Designing a minibinder against a heavy metal RND transporter

The target is a heavy metal RND transporter from Rhodospirillaceae, possibly a single domain of it.

Target sequence: MRYPFQRRFATLLAICTLTIMAAGSAHADPKDYRFEAVQAHVKAAGDTVVALRLIHIPDNKPVTDAVIFGSKMEMPMAGMAPMATKVAALKSTTPGEYRFQTDLSDGGSWTLTVSAKVQGETGTVSGSVPFIAMK

Starting binder sequence: DLERIIRIIEKIRNILFLIEVFLSAIEFYRNMYEEYRRNDPDEKIAKFYKDPYYYYKSKLKQGKQLLEDAIDDLFDAIDEFLA

In silico complex, binder last:
């Protein structure tokens, strides 16, 4: 017969061990990461696909295990609120490339802003990447 | 054995990472809906932030269940190791 207090002590020890293991290795520094367009000039269409790479700057390597949890696509407007359009993340087909479907049918200059979590980092990595939609 | 315990700890770390992603996504989509709704009374753009919000709330609920199950597995593995 097992006592509930022994199981609670084992749980607390396991949680403390997990916390200690995670605390020393995780550090998000936005300066260590940049987003870049795979192709900055894209077709002006209602179902345009745009793609980003995420680069770890210190070793200049693509990041393949990031999760982009948030995205928005906006056209900057001088003296006015930006014009927004829909954007949705697509399943990745190439490691290190993060693809989105968006409506750029109006054409012109658009900015994709994304927020991501990187494995091994505690903070959010964000970036804004320009695209030119060509008719 | 000890290898089983290590594998379960790694599983728990991965689940905790996903839970943090889901929490961050929920906050992001809530904020975007509120931001766009102010200037979009017909919700032409704001409506596209509702479905992801509820999707990530559902994923968070699933992630919490997976975490509970993994913690139970860890208890079992520790009990077997100490026996």
């Amino acid at each position: 017969m097992r006592y509930p207090f022994q199981r609670r002590f084992a749980t607390l020890l396991a949680i403390c061990t997990l916390t200690i293991m995670a605390a020393g290795s995780a550090h998000a520094d936005p300066k260590d990461y940049r987003f870049e367009a795979v192709q900055a000039h894209v077709k002006a269409a209602g179902d345009t696909v745009v793609a980003l790479r995420l680069i770890h700057i210190p070793d200049n390597k693509p990041v393949t295990d990031a999760v982009i949890f948030g995205s928005k696509m906006e056209m900057p407007m001088a003296g006015m609120a930006p014009m927004a359009t829909k954007v949705a993340a697509l399943k990745s087909t190439t490691p290190g490339e993060y693809r989105f479907q968006t409506d750029l049918s109006d054409g012109g200059s658009w900015t994709l802003t994304v927020s991501a979590k990187v494995q091994g980092e505690t903070g959010t990595v964000s970036g804004s990447v320009p695209f030119i939609a060509m008719k | 054995d000890l290898e089983r315990i290590i594998r379960i700890i790694e599983k728990i770390r991965n689940i905790l990472f996903l839970i943090e992603v889901f929490l961050s996504a929920i906050e992001f989509y809530r904020n975007m809906y509120e931001e766009y709704r102010r200037n979009d009374p017909d919700e032409k753009i704001a409506k596209f932030y509702k479905d992801p919000y509820y999707y990530y709330k559902s994923k968070l609920k699933q992630g919490k269940q997976l975490l509970e199950d993994a913690i139970d597995d860890l208890f079992d593995a520790i009990d077997e190791f100490l026996a």

Every structure and every change in binding described here comes from computation, not from measurement.

Round 1 makes V21Y+A25I+A83P in the starting binder, and computed binding goes down sharply. On the binder's first helix, V21 originally rests against the target's V67 and K117, and A25 against its F69, while A83 has no stable contact. The variant cannot be placed reliably on the target. Larger side chains may crowd these strand residues, and the starting design stays.

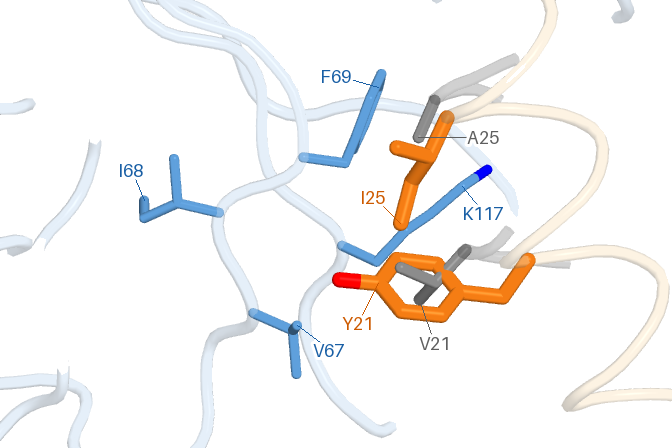
V21Y+A25I near the target's V67, F69 and K117, with old side chains in gray, new ones in orange and target residues in blue. These views use one predicted model apiece and draw its polar contacts as dashes; only those that persist from model to model count as bonds in the text.

Round 2, A25M+F48M+F75L, is predicted to destabilize the complex and is dropped. The binder's M25 still meets the target's F69, and M48, on the second helix, still meets its K86. Farther along that helix, L75 touches the target's T11 where F75 touched R7. Giving up aromatic surface may cost some packing.

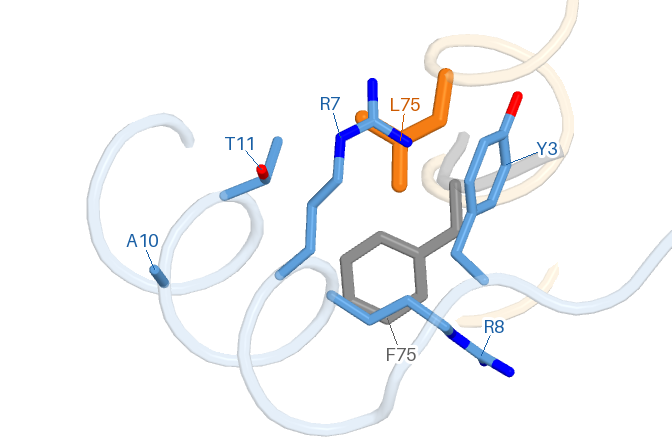
F75L beside the target's R7, R8 and T11.

With L18Y+I45M+L66E in round 3, computed binding goes up, and this becomes the best design so far. The binder's Y18 reaches the target's V67, which L18 did not reliably do. M45 keeps the target's A84 but loses T85, and position 66 stays off the interface. Elsewhere, binder Y29 gains a hydrogen bond to the target's S71 backbone, and binder Y49 meets its K72. The added packing plausibly helps, though no single substitution can take the credit.

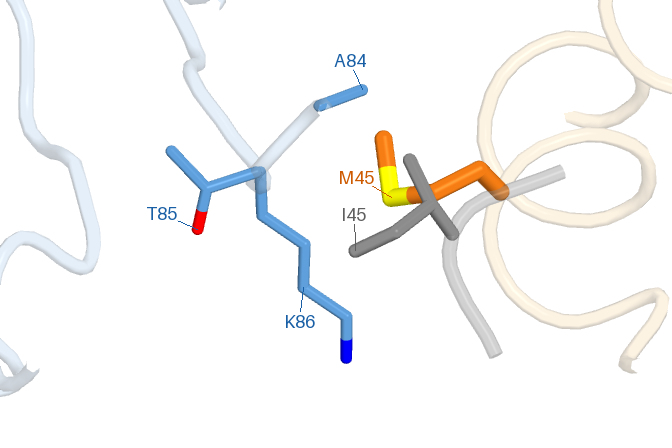
I45M beside the target's A84, T85 and K86.

In round 4, F48D+E68L lowers computed binding and is not kept. The binder's D48 still touches the target's K86 but forms no salt bridge, so a ring suited to lying along the lysine's carbon chain seems to be lost for little return. Binder position 68 remains out of contact, and Y49 leaves the target's K72.

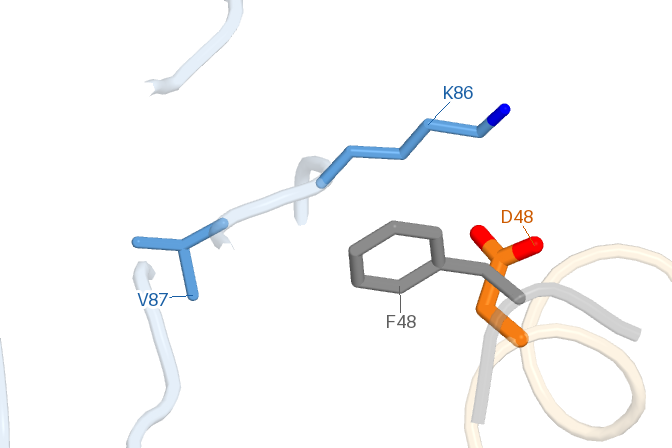
F48D beside the target's K86 and V87.

Round 5 tries I12W+V21M, which is predicted to destabilize the complex strongly and is discarded. The binder's W12 touches the target's A14, whereas I12 touched its L18. M21 adds the target's F69 to V67 and K117, but binder Y18 loses V67. The longer methionine may disturb its neighbor's fit.

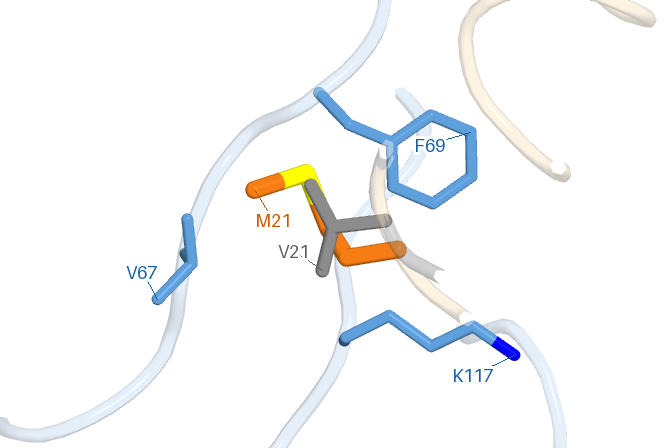
V21M among the target's V67, F69 and K117.

E20D+D40Y, in round 6, is predicted to stabilize the complex and becomes the best design so far. The binder's shorter D20 preserves the salt bridge to the target's K117. In the binder's loop, Y40 replaces an aspartate with no regular partner, lying against the target's A84 and hydrogen bonding to its P82 backbone. This new reach may outweigh the loss of the Y29 and Y49 contacts gained in round 3.

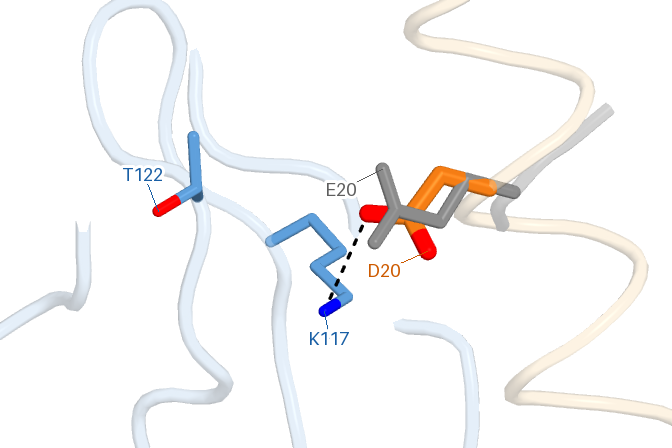
E20D near the target's K117 and T122.

Computed binding falls steeply with F17V+Y18M+M45E in round 7, so the round 6 design stays. Beforehand, the binder's F17 spans the target's V67, K117, V118 and Q119, Y18 also covers V67, and M45 now lies along A84, T85 and K86. No dependable pose emerges for the variant. Removing both rings and putting a charge at a packing position probably weakens separate patches at once.

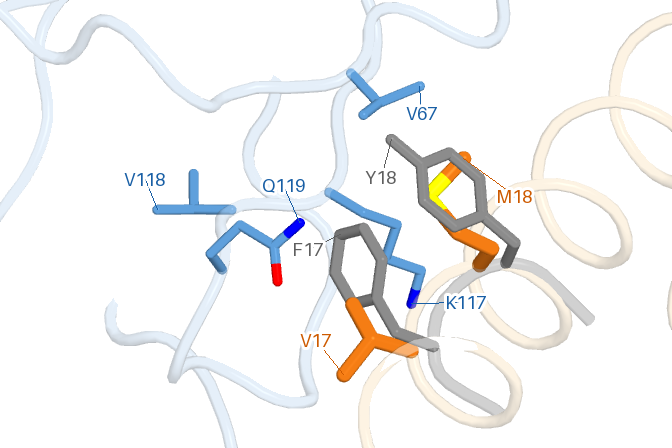
F17V+Y18M near the target's V67, K117, V118 and Q119, with the variant laid onto the earlier design's pose.

Round 8 brings P52K+I78V+D79E, and computed binding goes up, making this the best design so far. None of these second-helix positions had a stable contact. Now E79 packs against the target's Y3 and forms a salt bridge with its R7, plausibly thanks to glutamate's extra length. K52 only grazes the target's V87 and A88, and V78 its T11. Binder Y29 regains its hydrogen bond to S71, Y40 gains the target's A81 but loses its hydrogen bond to P82, and F48 loses a contact with the target's V87.

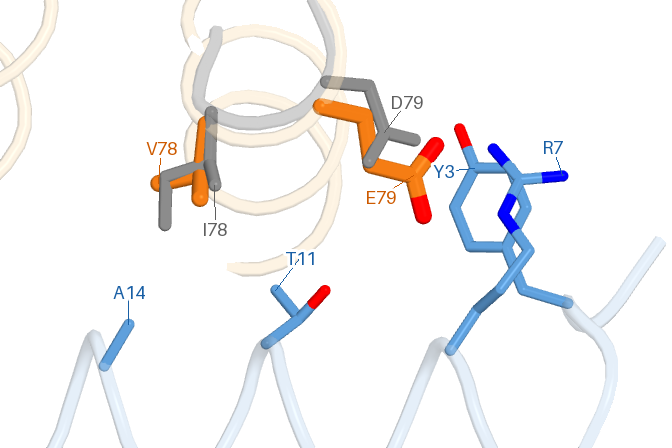
D79E+I78V near the target's Y3, R7 and T11, with the old binder laid onto the new pose.

Y36F+Y49F+D72N is predicted to destabilize the complex in round 9 and is set aside. The binder's F36 keeps the target's A84 but lacks the hydroxyl that bonded to its E74, a likely cost. F49 loses tyrosine's faint contact with the target's K72 and A84, and N72 brushes the target's R7 where D72 brushed R8.

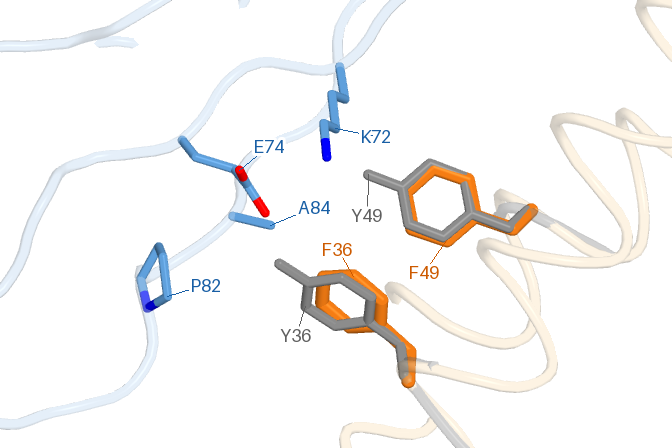
Y36F+Y49F near the target's K72, E74 and A84.

In round 10, I9D+V21G+F28L sends computed binding far down and is rejected. The binder's G21 merely skims the target's F69 and K117, where valine packed against V67 and K117. L28 hardly reaches the target's G70 and S71, which F28 covered, and position 9 makes no contact either way. Binder Y18 and F22 move onto the target's F69 as S24 leaves it, but this apparently cannot make up for the missing bulk.

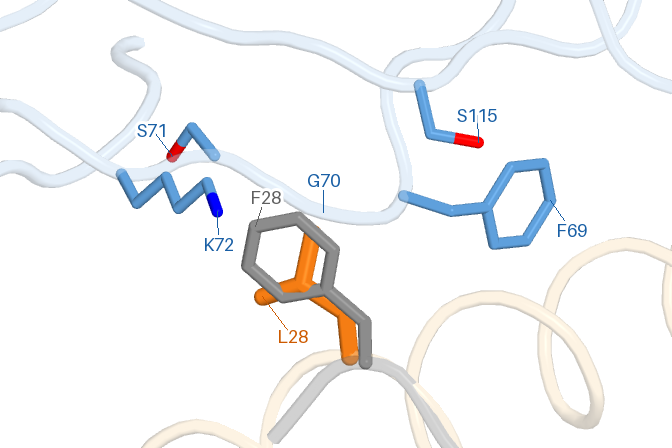
F28L beside the target's F69, G70 and S71.

Round 11, P41G+E80D, leaves computed binding about level, and the round 8 design stays. Neither binder position holds a contact before or after. Binder I12, L74 and V78 pick up the target's L18, A14 and A10, respectively, with no clear benefit.

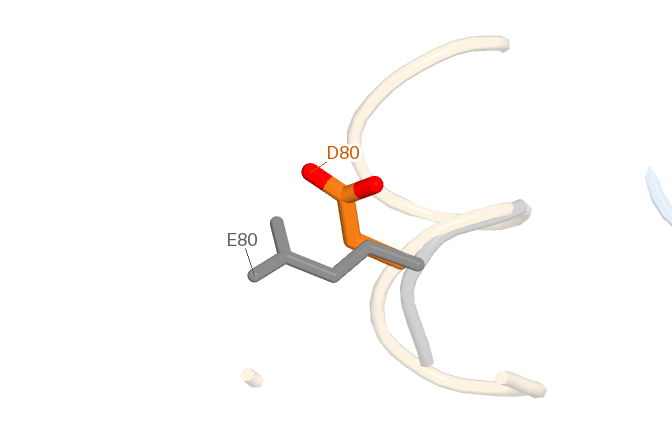
E80D, with no target residue close enough to be drawn.

M32F+Y40R+K52R takes computed binding down in round 12 and is not carried forward. The binder's F32 meets the target's K72 as methionine did, while R52 loses the light touch on V87 and A88. R40 keeps the target's A81, trades packing on P82 for a backbone hydrogen bond, and adds a salt bridge to E74. These contacts do not readily explain the decline.

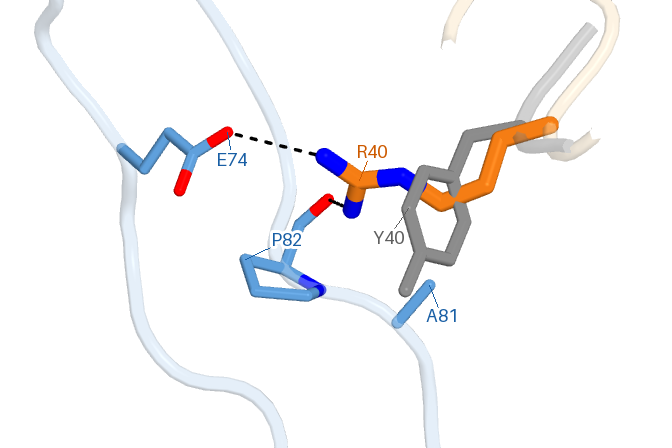
Y40R near the target's E74, A81 and P82.

Round 13 tests A25E+F48Y+E79Y, with a large predicted destabilization, and is dropped. The binder's E25 and Y48 keep their packing and add hydrogen bonds to the backbone of the target's G70 and V87, respectively. However, Y79 exchanges the target's Y3 and the R7 salt bridge for packing against R2 and Q6. The binder shifts, and its Y29 loses the target's G70 and S71, suggesting that the new bonds come at the expense of the overall fit.

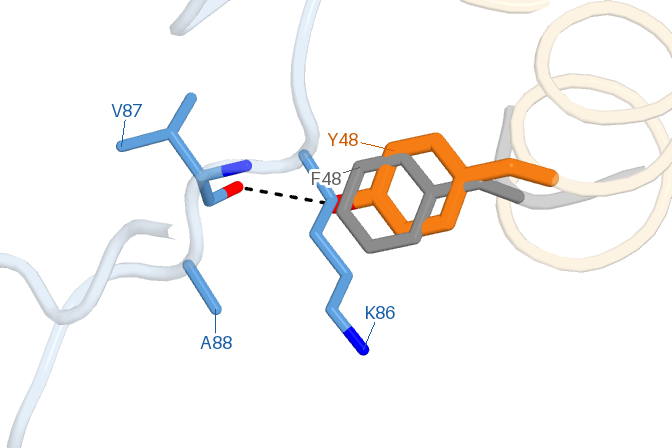
F48Y beside the target's K86, V87 and A88.

With S24P+M45H+E79S in round 14, computed binding drops heavily, and the variant is discarded. The binder's P24 retains serine's contact with the target's F69, but proline tends to distort a helix. H45 keeps the target's A84 and T85 and bonds to the A84 backbone, yet loses K86. S79 gives up the target's Y3 and R7 and scarcely reaches R2. The pose moves, and binder Y40 leaves the target's A81, while a new salt bridge from binder D76 to R2 seems not to compensate.

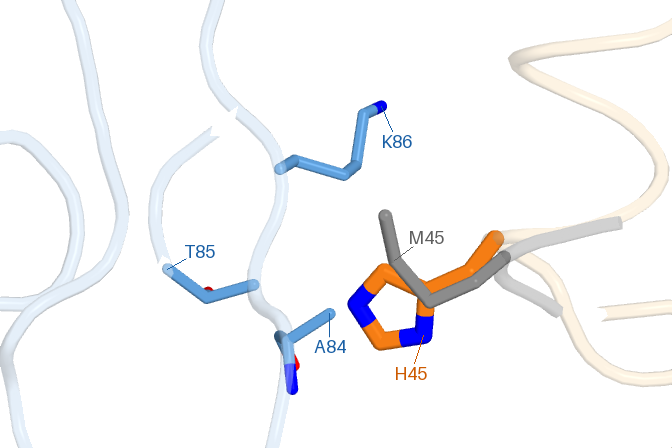
M45H beside the target's A84, T85 and K86.

R13Y+V21Y+M45W, in round 15, is predicted to destabilize the complex severely and is not kept. The binder's R13 only grazed the target's A22, but V21 fitted against V67 and K117, and M45 along A84 to K86. The variant's placement is uncertain, so crowding by the large rings is only an inference.

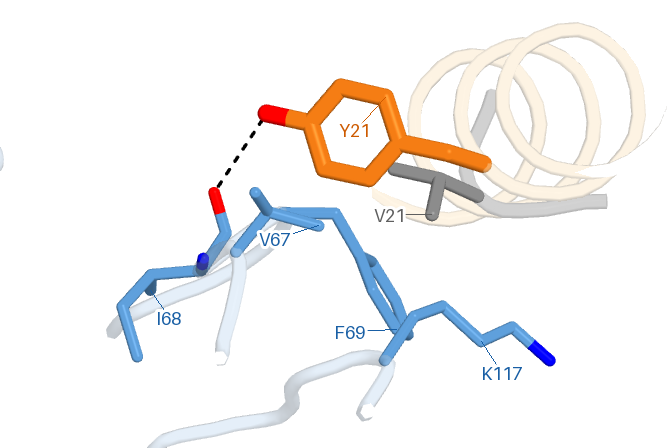
V21Y near the target's V67, F69 and K117.

Round 16 makes F17S+A25V+Y36M, and computed binding goes far down, leaving the round 8 design in place. There is no trustworthy pose to inspect. The substitutions remove the binder's ring beside the target's V67 and K117 to Q119, add bulk against its F69, and take away the hydroxyl that bonded to its E74. Any of these could contribute.

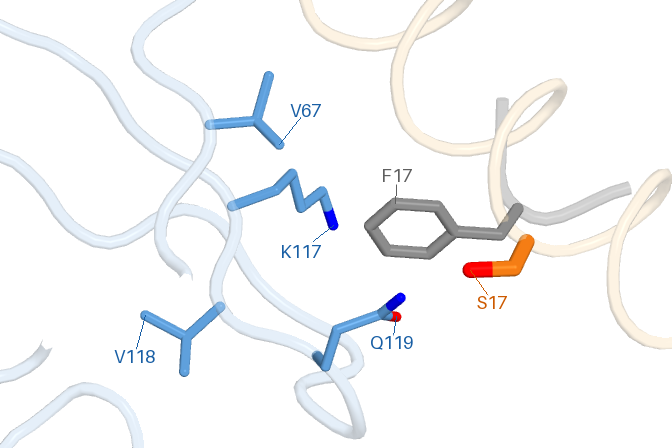
F17S near the target's V67, K117, V118 and Q119.

For D20Q+A25V+E79Q in round 17, the prediction is a much less stable complex, and the variant is rejected. Neutral glutamine cannot reproduce the salt bridges from binder D20 and E79 to the target's K117 and R7. Valine also replaces the small alanine facing the target's F69, and without a reliable pose the effects of charge and size cannot be separated.

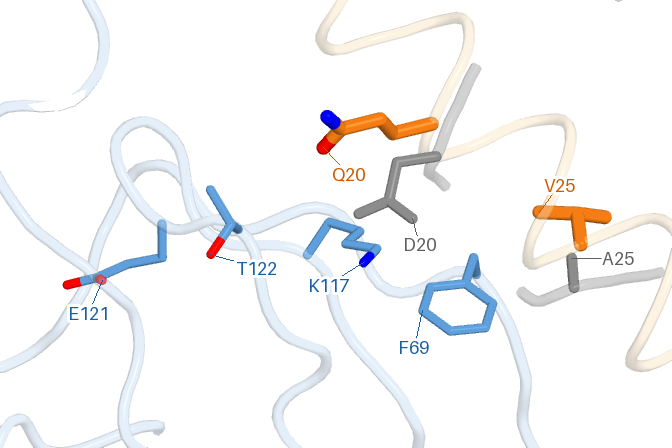
D20Q+A25V near the target's F69 and K117.

Round 18, E10R+M32L, makes no appreciable difference to computed binding and is not adopted. Binder position 10 stays out of contact despite its reversed charge. L32 lies against the target's K72 as M32 did, suggesting that either aliphatic side chain will serve.

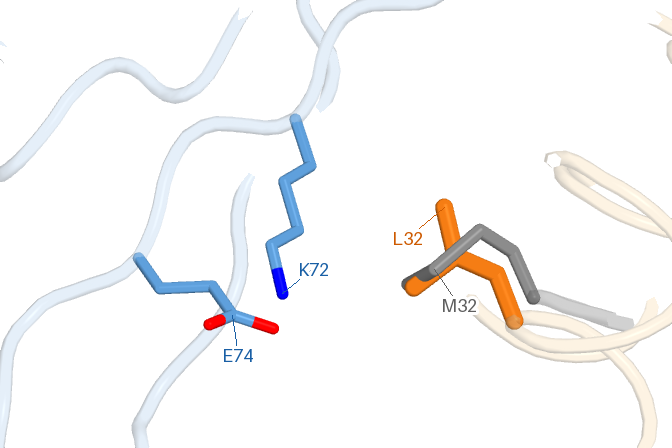
M32L beside the target's K72 and E74.

In round 19, V21W+D76Y brings a large fall in computed binding and is dropped. The binder's W21 extends valine's contacts to the target's I68 and F69 and bonds to the backbone of V67 and I68. Binder Y18 and S24 gain hydrogen bonds to the target's Q119 and K117, respectively, while Y76 loses aspartate's hydrogen bond to the target's Y3. That loss or strain around the tryptophan may matter, but the contacts alone leave so large a drop unexplained.

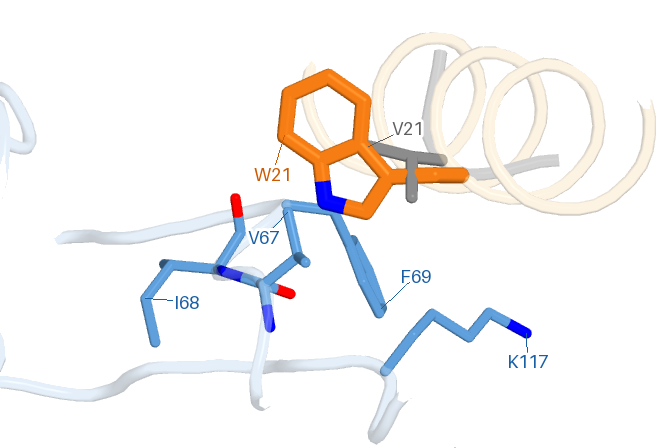
V21W among the target's V67, I68, F69 and K117.

The best design overall is that of round 8, which carries L18Y+E20D+D40Y+I45M+P52K+L66E+I78V+D79E. Its computed binding is far above that of the start, and its interface is predicted with confidence.

Final binder sequence: DLERIIRIIEKIRNILFYIDVFLSAIEFYRNMYEEYRRNYPDEKMAKFYKDKYYYYKSKLKQGKQELEDAIDDLFDAVEEFLA

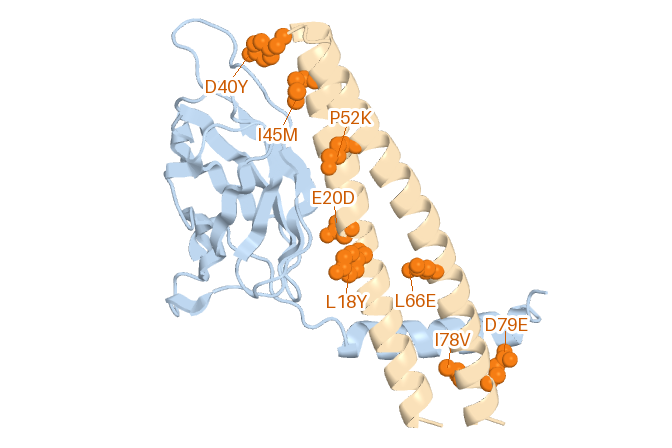
The whole final complex, with the target in pale blue, the binder in pale orange and side chains that differ from the start as orange spheres.

The predictions favor a close fit between the binder's first helix and the target's strands, though substitutions were always made in groups, so each preference is an inference. The binder's aromatic F17 and Y18 cover the target's V67, F28 covers G70 and S71, and acidic D20 pairs with K117. Among them, the compact V21 and A25 appear to suit the space, since every variant that changes either has lower computed binding. Binder Y29 and Y36 supply hydrogen bonds to the target's S71 and E74, and methionine or leucine at 32 suits its K72.

Along the target's A81 to K86, the predictions favor the binder's Y40, a flexible nonpolar M45 and an aromatic F48. Near the target's N-terminus, binder L74 and F75 provide hydrophobic packing against the helix bearing I15, D76 bonds to Y3, and a long acidic side chain at 79 reaches R7. They disfavor bulk or glycine at binder position 21, anything larger than alanine at 25, loss of the rings at 17 and 28, and neutralizing the acids at 20 and 79. Extra hydrogen bonds or salt bridges are not expected to help if they cost the existing fit.